# Nanobody design notes: a pyridoxamine 5'-phosphate oxidase-like protein from Actinomycetes

Target, a pyridoxamine 5'-phosphate oxidase-like protein (possibly one domain of it): MISLDTLALQRTVLLETRKRDGSWVATPVSIVADAGRAYFRSYDAAGKAKRLRNFPQVRVAPCTMRGRPTGPAVAGSARLLSDEEAAPVRRMLAAKHPVLHGRLVPALHRRKGWTTLHYELTLEPS

Starting binder, a nanobody of 114 residues: QVQLVESGGGLVQAGGSLRLSCAASGSIFFALYSGWYRQAPGKQRELVAAILYEGDIYYADSVKGRFTLSRDNAKNTVYLQMNSLKPEDTAVYYCNVEGDSEYWGQGTQVTVSS

Computed backbone of the complex, before any changes:
Amino acid sequence: MISLDTLALQRTVLLETRKRDGSWVATPVSIVADAGRAYFRSYDAAGKAKRLRNFPQVRVAPCTMRGRPTGPAVAGSARLLSDEEAAPVRRMLAAKHPVLHGRLVPALHRRKGWTTLHYELTLEPS
Amino acid sequence: QVQLVESGGGLVQAGGSLRLSCAASGSIFFALYSGWYRQAPGKQRELVAAILYEGDIYYADSVKGRFTLSRDNAKNTVYLQMNSLKPEDTAVYYCNVEGDSEYWGQGTQVTVSS
């Protein structure tokens, strides 16, 4: 069973979000952790953001860049953060991923008019 | 664990074209982004172009309309087609991929003579 601390050592994890028909869609996400809590982000227009609005249940697995899980998926939930809660998460993401979250996301947000949503990831007790 | 090898750099006259390739030693399908940076002597490294996992492509204003980024997932390769090259494009170009770790190539020199 993977812990939040172990999961947060990954730069990227596979996040599975649920469709209405009960099937799961796996996408890579950046993850950061602080004080025993884990966080990730999504564009508001992304499929995972739409799925999370409908179903907050997720599964998370460590993976290689090829998308191959390196351990079993762990069930959890994603909670959308308020703007106040998101501010430190944005800073942590930009510090951990200065290219993606410090440069690319702000530039694409400006160009596309997208909003970046931030989520807390909570693993379910076993 | 993924190695990136750039190729296609060289010397070219202004107005010319080059195509840079970045070959990955393994699949980059689930990369969060793949792209190119450049660094001229005495300047900070700047992002040139990047493609996100979802398919959206960013171009720096200085290259928009002249450079085209593409990705061939079957070949695990990212390309940068550079047209209408200017002396200001002279730099070392680096491939960069974000996945389970952050990966950088060793760089390839592009020199545009007037």

Both chains are numbered sequentially from the first residue shown, so binder numbers do not follow an antibody scheme.

The modelled site on the target combines three surfaces. A helical stretch offers mostly nonpolar side chains: Val99, Leu100, Leu104, Ala107 and Leu108. Strands contribute Leu14, Thr27, Pro28, Val29, Ser30 and Tyr43. Loops add Arg11, Thr12, Met65, Arg66 and His97, and Lys48 supplies a positive charge nearby.

In the starting model, CDR1 of the binder lies over the strands and the start of the helix, with Phe30, Leu32 and Tyr33 doing most of the work. CDR2 covers the rest of the helix and reaches Lys48 through a salt bridge from Glu54. CDR3 sits near the loops, where Glu98 pairs with target Arg11 and hydrogen-bonds His97.

Structures and outcomes alike come from a prediction model; nothing here has been confirmed by experiment. Each mutant below is compared with the parent, meaning the best design so far.

## 1. Phe29→Met/Leu32→Tyr/Ser101→Arg

The first mutant changes two CDR1 residues and one in CDR3. In the parent, Phe29 has no lasting target contact, Leu32 nestles among target Thr12, Pro28, Val29, Ser30 and Leu100, and Ser101 only grazes Arg11.

The predicted binding outcome for this triple substitution, with the parent as the point of comparison, is a wash, and the parent stays. The binder shifts in the model. Tyr32 gains a hydrogen bond to Thr12 and touches His97, but gives up Pro28, Val29 and Ser30. Met29 reaches Arg66, Arg101 finds no stable partner, and the neighboring Phe30 loses Leu14, Pro28 and Gly67. Gains and losses plausibly cancel.

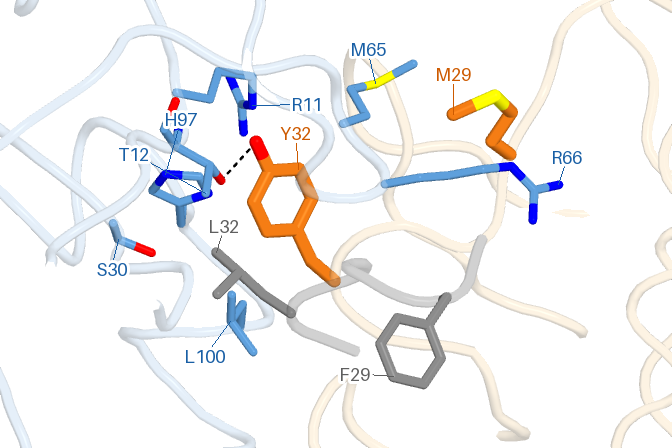
Close-up of Leu32→Tyr and Phe29→Met near target Arg11, Thr12, Ser30, Met65, Arg66, His97 and Leu100, with the old side chains gray, the new ones orange and the target's residues blue. Each close-up shows one of several predicted models, with close polar atoms joined by dashes; the description keeps to bonds found in a majority of the models.

## 2. Phe30→Tyr/Asp56→Ala/Tyr58→Phe

Here one CDR1 and two CDR2 residues change. Phe30 contacts target Leu14, Pro28, Arg66 and Gly67. Asp56 leans on Trp114, and Tyr58 covers Leu104, Ala107 and Leu108.

Think of this triple substitution as a large predicted upgrade to binding; the mutant becomes the parent. Tyr30 keeps all its old contacts and adds Met65, including a hydrogen bond between the two backbones. Ala56 touches Leu108 as well as Trp114, and Phe58 trades Leu108 for Arg111. Glu54 gains a second salt bridge, to Arg41. Losing a charge beside Leu108 and Trp114 may help, but the three changes share the credit.

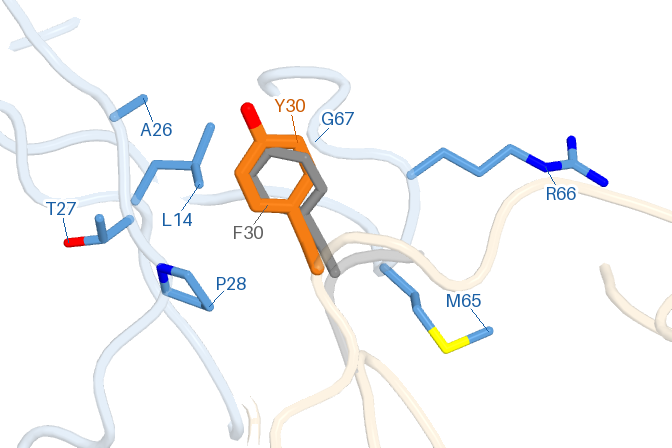
Close-up of Phe30→Tyr near target Leu14, Ala26, Thr27, Pro28, Met65, Arg66 and Gly67.

## 3. Tyr30→Ser/Ala56→Asp/Phe58→Tyr

This mutant restores the starting residues at 56 and 58 and puts a small polar residue at 30. Tyr30 now spans Leu14, Pro28, Met65, Arg66 and Gly67 on the target; Ala56 touches Leu108 and Trp114; Phe58 touches Leu104, Ala107 and Arg111.

Computationally, the binder carrying these substitutions binds far less favorably than the parent, which is kept. The model no longer places the binder with confidence, so there are no new contacts to read. Serine is much smaller than tyrosine and has no ring to spread over this surface, a likely part of the loss.

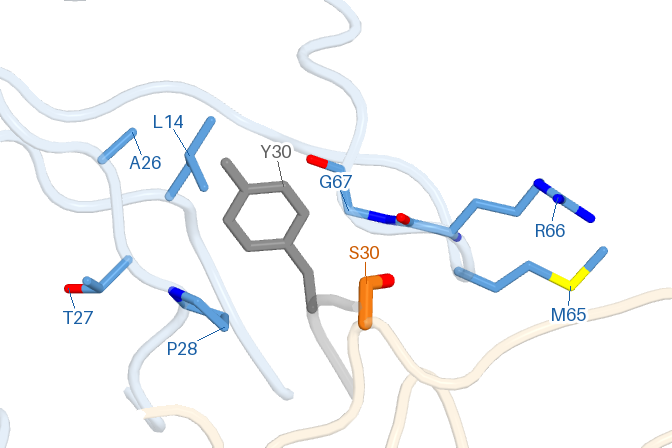
Close-up of Tyr30→Ser near target Leu14, Ala26, Thr27, Pro28, Met65, Arg66 and Gly67.

## 4. Ala56→Asp/Phe58→Tyr

The same two CDR2 reversions return, this time with Tyr30 left in place. The old contacts are as above: Ala56 with Leu108 and Trp114, Phe58 with Leu104, Ala107 and Arg111.

Once the pair is introduced, the predicted interaction between binder and target weakens, plainly but not drastically. The parent stays. Asp56 even gains a salt bridge with target Lys112, while Tyr58 loses Arg111 and Glu54 loses Arg41. The new charge pair evidently does not make up for the rest in the model. Since only residue 30 separates this mutant from the previous one, Ser30 appears to account for the larger drop there.

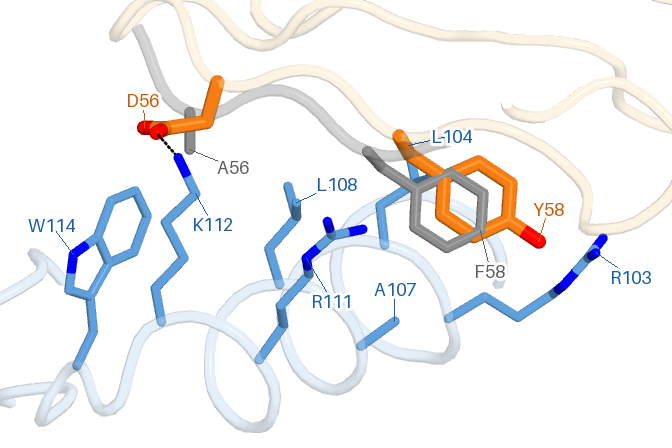
Close-up of Phe58→Tyr and Ala56→Asp near target Arg103, Leu104, Ala107, Leu108, Arg111, Lys112 and Trp114.

## 5. Ala56→Ser/Ser101→Lys

One small residue replaces another at 56 in CDR2, and CDR3 gains a positive charge at 101. Ala56 rests against Leu108 and Trp114; Ser101 makes only marginal contact with target Arg11.

Should both changes be made, recognition of the target is predicted to deteriorate sharply, so the parent stands. Ser56 keeps both of its neighbors, and Lys101 remains at the margin of Arg11. The visible change is at Glu54, which drops its salt bridges to Arg41 and Lys48 and turns to Trp114. Losing those charge pairs probably contributes, though neither substitution can be singled out.

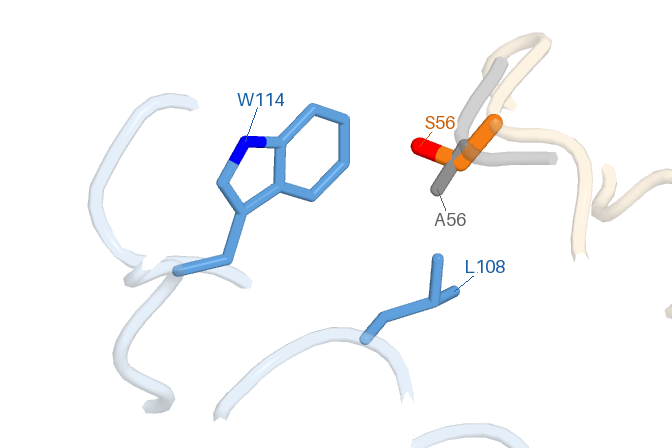
Close-up of Ala56→Ser near target Leu108 and Trp114.

## 6. Ser27→Asp/Ile57→Thr/Ser101→Asp

This mutant spreads across all three CDRs. Ser27 touches target Arg66, Ile57 brushes Leu108 and Lys112, and Ser101 lies at the edge of Arg11.

The predicted binding outcome, with the parent as the point of comparison, is a heavy loss, and the parent is retained. On paper, an aspartate near Arg66 and another near Arg11 look like sensible charge matches. The model nonetheless finds no reliable placement for the binder, and the contacts do not explain why.

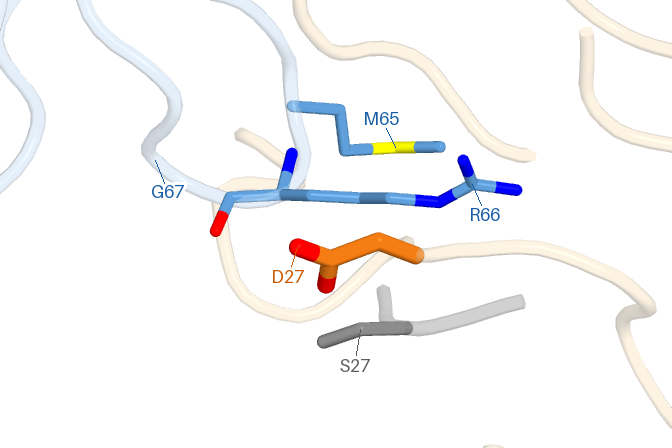
Close-up of Ser27→Asp, with the mutant laid onto the parent's pose, near target Met65, Arg66 and Gly67.

## 7. Ala56→Ser/Gly99→Phe

Ser56 appears again, now with a large aromatic residue in CDR3. Ala56 contacts Leu108 and Trp114, while Gly99 sits close to Arg11, Thr12 and Met65 without firmly engaging them.

Think of this pair as a severe predicted downgrade to binding; the parent does not change. The modelled position of the binder becomes unreliable. Phenylalanine is far bulkier than glycine, so crowding against the target loops is a reasonable suspicion, though Ser56 may share the blame.

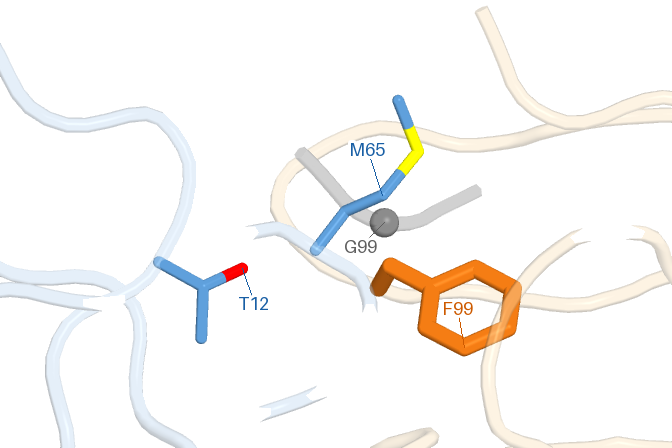
Close-up of Gly99→Phe near target Thr12 and Met65.

## 8. Tyr30→Pro/Ser101→Thr

Position 30 in CDR1 changes again, along with a modest enlargement at 101. Tyr30 covers Leu14, Pro28, Met65, Arg66 and Gly67 and shares a backbone hydrogen bond with Met65. Ser101 just reaches Arg11.

Computationally, the binder carrying both substitutions binds much less favorably than the parent, which remains in use. No trustworthy arrangement emerges from the model. Proline is rigid and lacks tyrosine's aromatic ring, which likely matters more than the small change at 101, although the two are not separated.

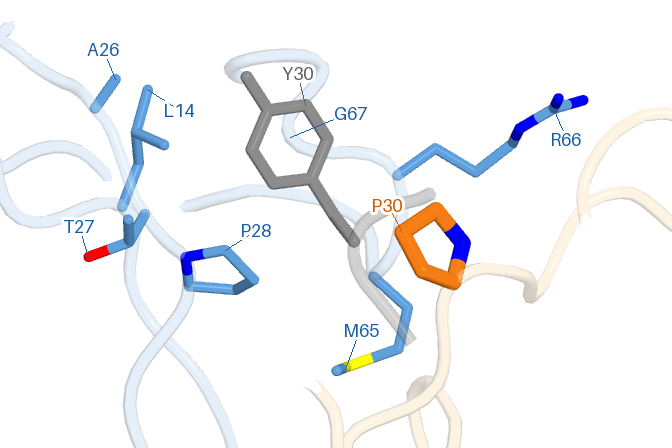
Close-up of Tyr30→Pro near target Leu14, Ala26, Thr27, Pro28, Met65, Arg66 and Gly67.

## 9. Tyr30→Gly/Asp100→Asn

Now CDR1 loses the side chain at 30 altogether, and CDR3 loses a negative charge at 100. Tyr30 has the broad contacts described above; Asp100 touches target Thr64.

Once these substitutions are introduced, the predicted interaction between binder and target weakens greatly, and the parent holds. Gly30 is left only skimming Pro28, Arg66 and Gly67. Asn100 moves to Met65, binder residues Ile28 and Ala31 let go of Met65, and Glu54 loses Arg41. Glycine offers no side chain to cover the surface, which fits the loss.

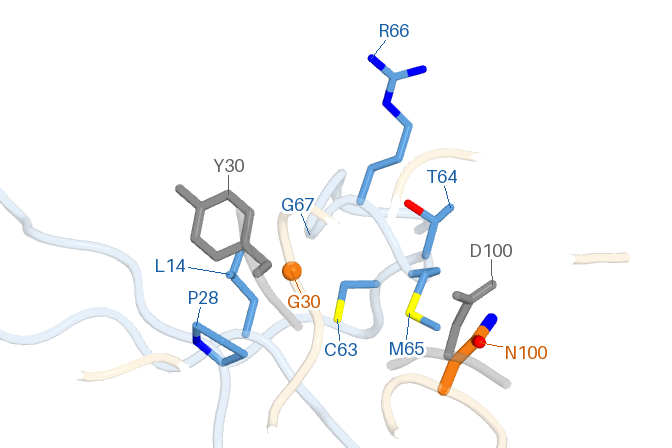
Close-up of Tyr30→Gly and Asp100→Asn near target Leu14, Pro28, Cys63, Thr64, Met65, Arg66 and Gly67.

## 10. Phe29→Met/Tyr33→Phe

Both changes are in CDR1. Phe29 has no lasting contact with the target, and Tyr33 lies against Val99, Leu100 and Leu104 on the helix.

Should both be made, recognition of the target is predicted to improve, and this mutant becomes the parent. Phe33 keeps the same three helix contacts, while Met29 comes only loosely near Met65. A ring without a hydroxyl may simply suit this nonpolar patch better, but the part played by Met29 is not isolated.

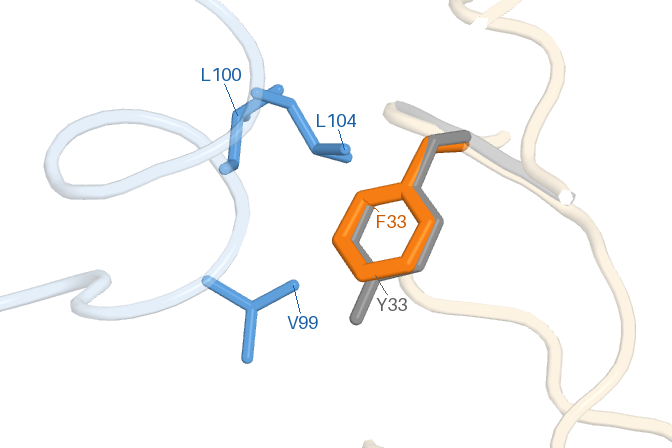
Close-up of Tyr33→Phe near target Val99, Leu100 and Leu104.

## 11. Phe58→Gly/Tyr103→Arg

One aromatic residue is removed from CDR2 and another from CDR3. Phe58 covers target Arg103, Leu104, Ala107 and Arg111. The binder's Tyr103 sits on Met65.

The predicted binding outcome, with the parent as the point of comparison, is a large loss; the parent is unchanged. Gly58 merely skirts Leu108, and the binder's new Arg103 has no durable contact. Tyr30 also loses its backbone bond with Met65. Two aromatic contact surfaces disappear together, which probably explains much of the drop without dividing it between them.

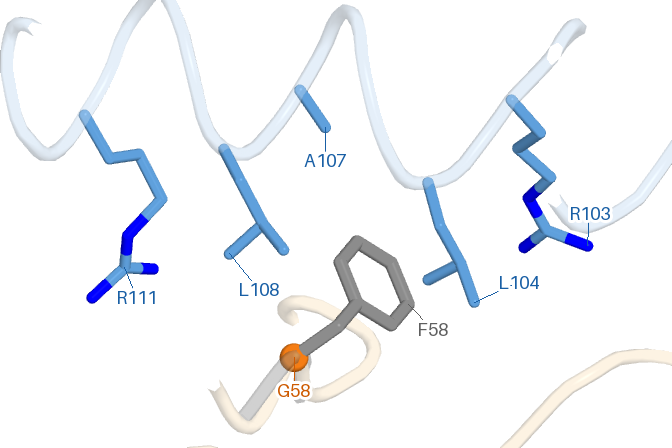
Close-up of Phe58→Gly near target Arg103, Leu104, Ala107, Leu108 and Arg111.

## 12. Leu32→Gln/Leu52→Arg/Gly99→Asn

Each CDR receives a polar residue. Leu32 fits among Thr12, Pro28, Val29 and Leu100; Leu52 among Tyr43, Leu100, Leu104 and Leu108; Gly99 is only close to Arg11, Thr12 and Met65.

Think of this triple substitution as a steep predicted downgrade to binding, with the parent kept. The model cannot place the binder dependably. Gln32 would set a polar group against a mostly nonpolar surface, one plausible cause among three.

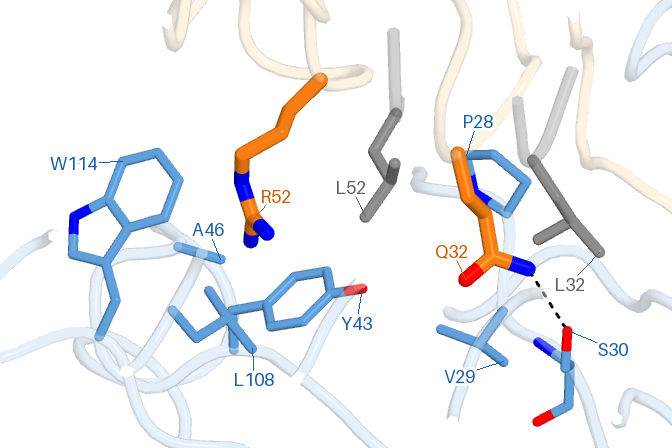
Close-up of Leu32→Gln and Leu52→Arg near target Pro28, Val29, Ser30, Tyr43, Ala46, Leu108 and Trp114.

## 13. Leu52→Asp/Gly99→Ala

The same CDR2 and CDR3 positions are changed again, with a shorter acid at 52 and one extra methyl group at 99. The old contacts are those just given for Leu52 and Gly99.

Computationally, the binder carrying this pair binds more favorably than the parent and replaces it. Asp52 hydrogen-bonds Tyr43 and stays against Tyr43 and Leu100, while giving up Leu104 and Leu108. Ala99 forms backbone hydrogen bonds to Thr12 and touches Met65. Nearby, Ser27 gains a backbone bond with Met65, and Tyr30 exchanges Pro28 for Ala26. The polar match between Asp52 and Tyr43 is a likely benefit, but the two substitutions share the result.

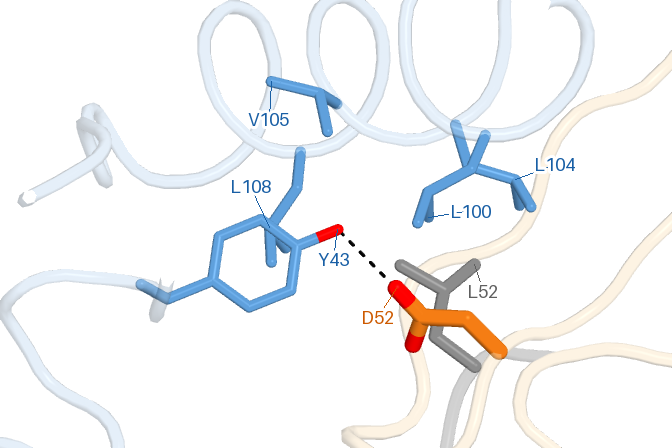
Close-up of Leu52→Asp near target Tyr43, Leu100, Leu104, Val105 and Leu108.

## 14. Phe33→Val/Ser101→Gly

CDR1 loses a ring, and CDR3 is trimmed at 101. Phe33 rests on Val99, Leu100 and Leu104; Ser101 is marginal to Arg11.

Once both are introduced, the predicted interaction between binder and target weakens severely, so the parent stays. Val33 still touches all three helix residues, yet the binder shifts: Ser27 loses its backbone bond with Met65, and Tyr30 loses Leu14. Valine is smaller and not aromatic, so it may fill the space less well.

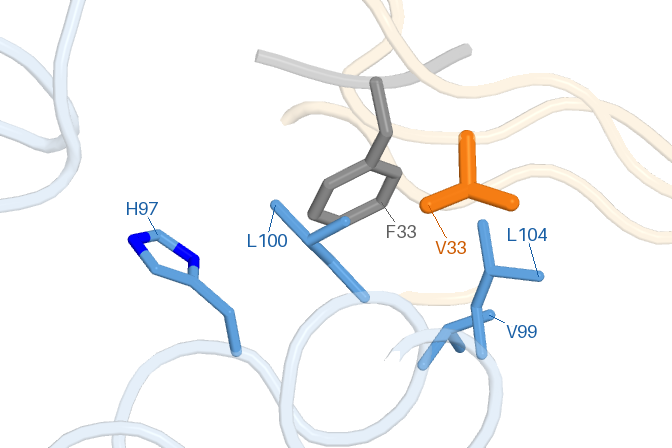
Close-up of Phe33→Val near target His97, Val99, Leu100 and Leu104.

## 15. Tyr30→Asp/Asp52→Leu/Gly55→Ser

This mutant puts a charge at 30, returns 52 to leucine and adds a small polar side chain at 55. Tyr30 touches Leu14 and Ala26, Asp52 bonds to Tyr43, and Gly55 is near Arg111.

Should all three be made, recognition of the target is predicted to deteriorate badly, and the parent is kept. The modelled placement loses its reliability. A charged Asp30 beside Leu14 and Ala26 is a likely problem, though the other two changes remain entangled with it.

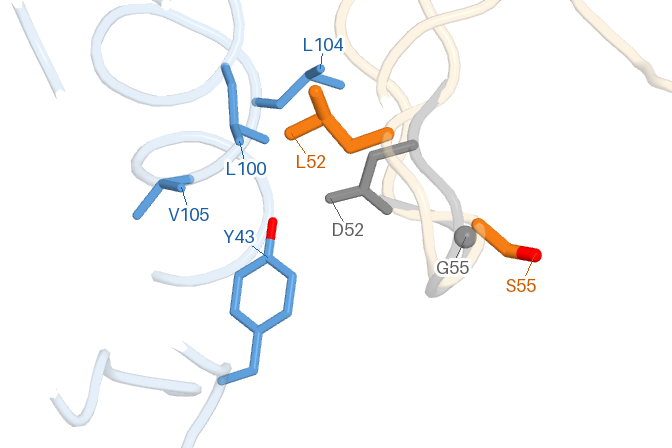
Close-up of Asp52→Leu and Gly55→Ser, with the mutant laid onto the parent's pose, near target Tyr43, Leu100, Leu104 and Val105.

## 16. Ala31→Phe/Ala56→Leu/Phe58→Leu

Every new residue here is nonpolar. Ala31 in CDR1 lies near Pro28, Ala56 touches Leu104 and Leu108, and Phe58 rests on target Arg103.

The predicted binding outcome, with the parent as the point of comparison, is a marked loss, leaving the parent in place. The model offers no dependable pose. Extra bulk at 31 and 56 may crowd the interface; greasiness alone evidently does not secure a good prediction.

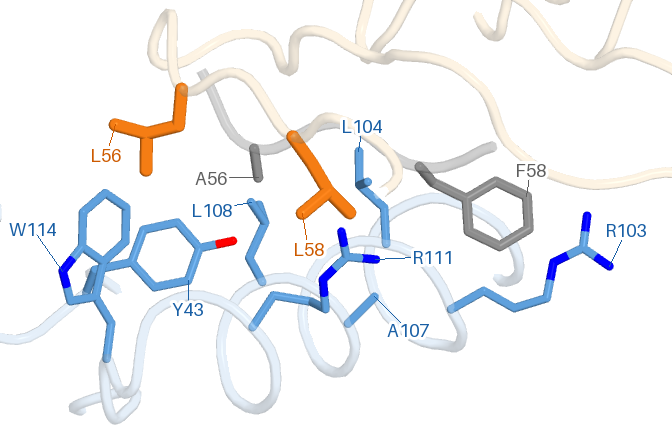
Close-up of Ala56→Leu and Phe58→Leu near target Tyr43, Arg103, Leu104, Ala107, Leu108, Arg111 and Trp114.

## 17. Phe33→Pro/Ser101→Leu

Position 33 is tried without a ring once more, with a larger nonpolar residue at 101. Phe33 contacts Val99, Leu100 and Leu104, and Ser101 barely meets Arg11.

Think of this pair as a major predicted downgrade to binding; the parent remains. The binder's position cannot be modelled with confidence. Rigid, non-aromatic proline is a poor stand-in for phenylalanine on the helix, a probable but unisolated cause.

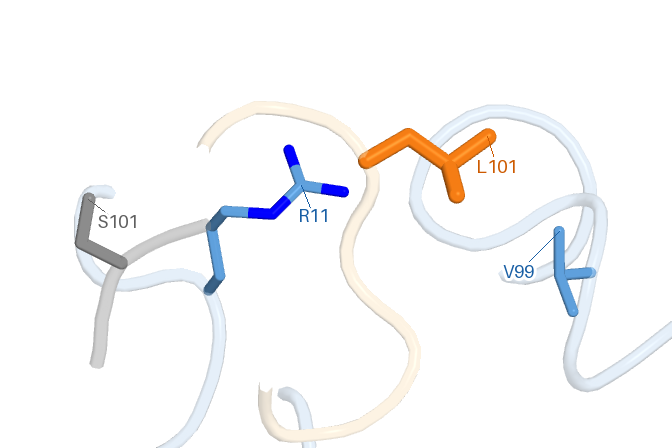
Close-up of Ser101→Leu, with the mutant laid onto the parent's pose, near target Arg11 and Val99.

## 18. Tyr30→Ile/Glu54→Tyr/Ala99→Asp

All three CDRs change. Tyr30 touches Leu14 and Ala26. Glu54 contacts Tyr43 and Ala46 and forms a salt bridge with Lys48. Ala99 bonds to Thr12 through its backbone and rests on Met65.

Computationally, the binder carrying these substitutions binds far less favorably than the parent, which is retained. Again the model gives no reliable arrangement. Tyr54 cannot form the salt bridge to Lys48, a likely cost, but the three effects cannot be separated.

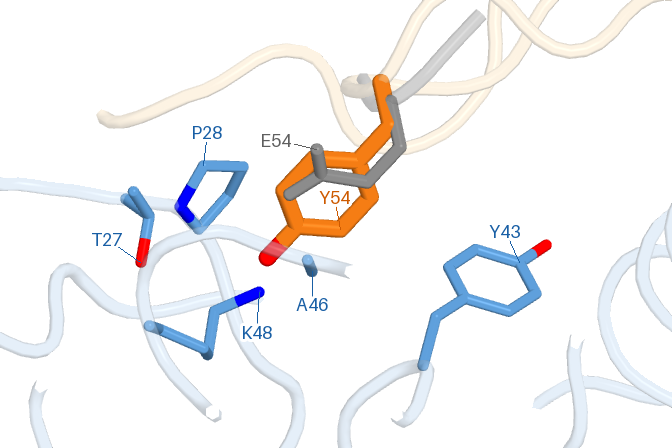
Close-up of Glu54→Tyr, with the mutant laid onto the parent's pose, near target Thr27, Pro28, Tyr43, Ala46 and Lys48.

## 19. Ser27→Pro/Tyr103→His

One CDR1 and one CDR3 residue change. Ser27 shares a backbone hydrogen bond with Met65, and the binder's Tyr103 sits on that same methionine.

Once both are introduced, the predicted interaction between binder and target weakens strongly, and the parent stands. Pro27 touches Arg66 instead, His103 has no stable contact, and the binder shifts. Tyr30 swaps Ala26 for Pro28, Arg66 and Gly67, while Ala50 loses Leu104 and Tyr53 loses Thr27. Weaker anchoring around Met65 is the likeliest reading.

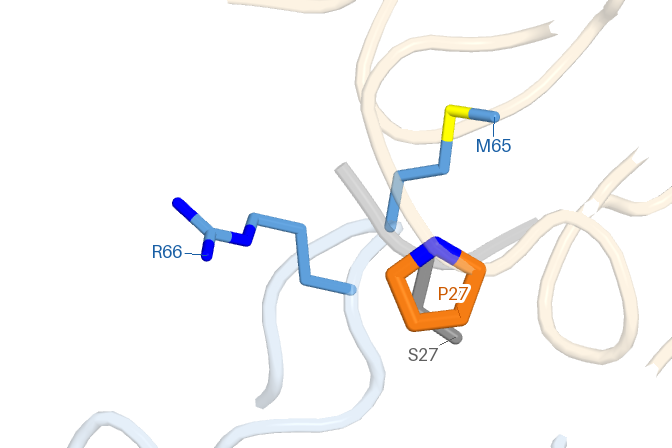
Close-up of Ser27→Pro near target Met65 and Arg66.

## The best design

The overall best is the mutant from section 13. It differs from the start by Phe29→Met, Phe30→Tyr, Tyr33→Phe, Leu52→Asp, Asp56→Ala, Tyr58→Phe and Gly99→Ala. It is predicted to bind far better than the start, with moderate confidence in its modelled interface.

Final binder: QVQLVESGGGLVQAGGSLRLSCAASGSIMYALFSGWYRQAPGKQRELVAAIDYEGAIFYADSVKGRFTLSRDNAKNTVYLQMNSLKPEDTAVYYCNVEADSEYWGQGTQVTVSS

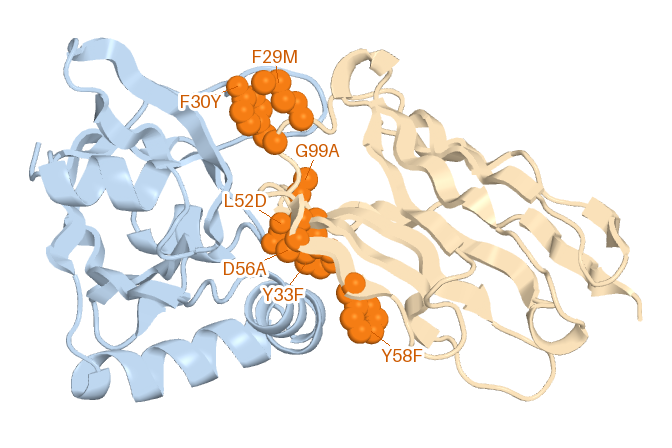
The whole final complex, with the target pale blue, the binder pale orange and the side chains that differ from the start shown as orange spheres.

## What this target wants from a binder

The predictions favor aromatic side chains at three positions. At 30, tyrosine belongs to the best design, while serine, proline, glycine, aspartate and isoleucine all accompany large losses. Only serine's harm is separated from its companions. At 33, phenylalanine suits the nonpolar helix patch of Val99, Leu100 and Leu104; valine and proline fare badly, each alongside a change at 101. At 58, phenylalanine is favored over tyrosine in a paired test, and glycine and leucine appear only in poor combinations.

Polar groups pay off where they have a partner. Asp52 meets Tyr43, and Glu54 meets Lys48. Leucine at 52 serves earlier parents, but arginine there, or a return to leucine later, comes with heavy losses in mixed mutants. A possible charge match is no guarantee: Asp56 gains Lys112 and the prediction still worsens.

Small residues look best at 56 and 99. Alanine is favored at both, whereas serine or leucine at 56, and phenylalanine, asparagine or aspartate at 99, occur only in mutants with large losses. Leu32 is worth keeping, since tyrosine there comes out neutral in company and glutamine goes with a steep drop. Ser27 and Tyr103 both help hold Met65, and no replacement tried at either is favored.

Nothing tried at Ser101 earns a place, though it never changes alone. The predictions therefore favor keeping the aromatic trio, the acids facing Tyr43 and Lys48, and the small residues at 56 and 99, and avoiding bulk or unpartnered charge where the fit is close. Testing the bundled substitutions one at a time would show which of them matter.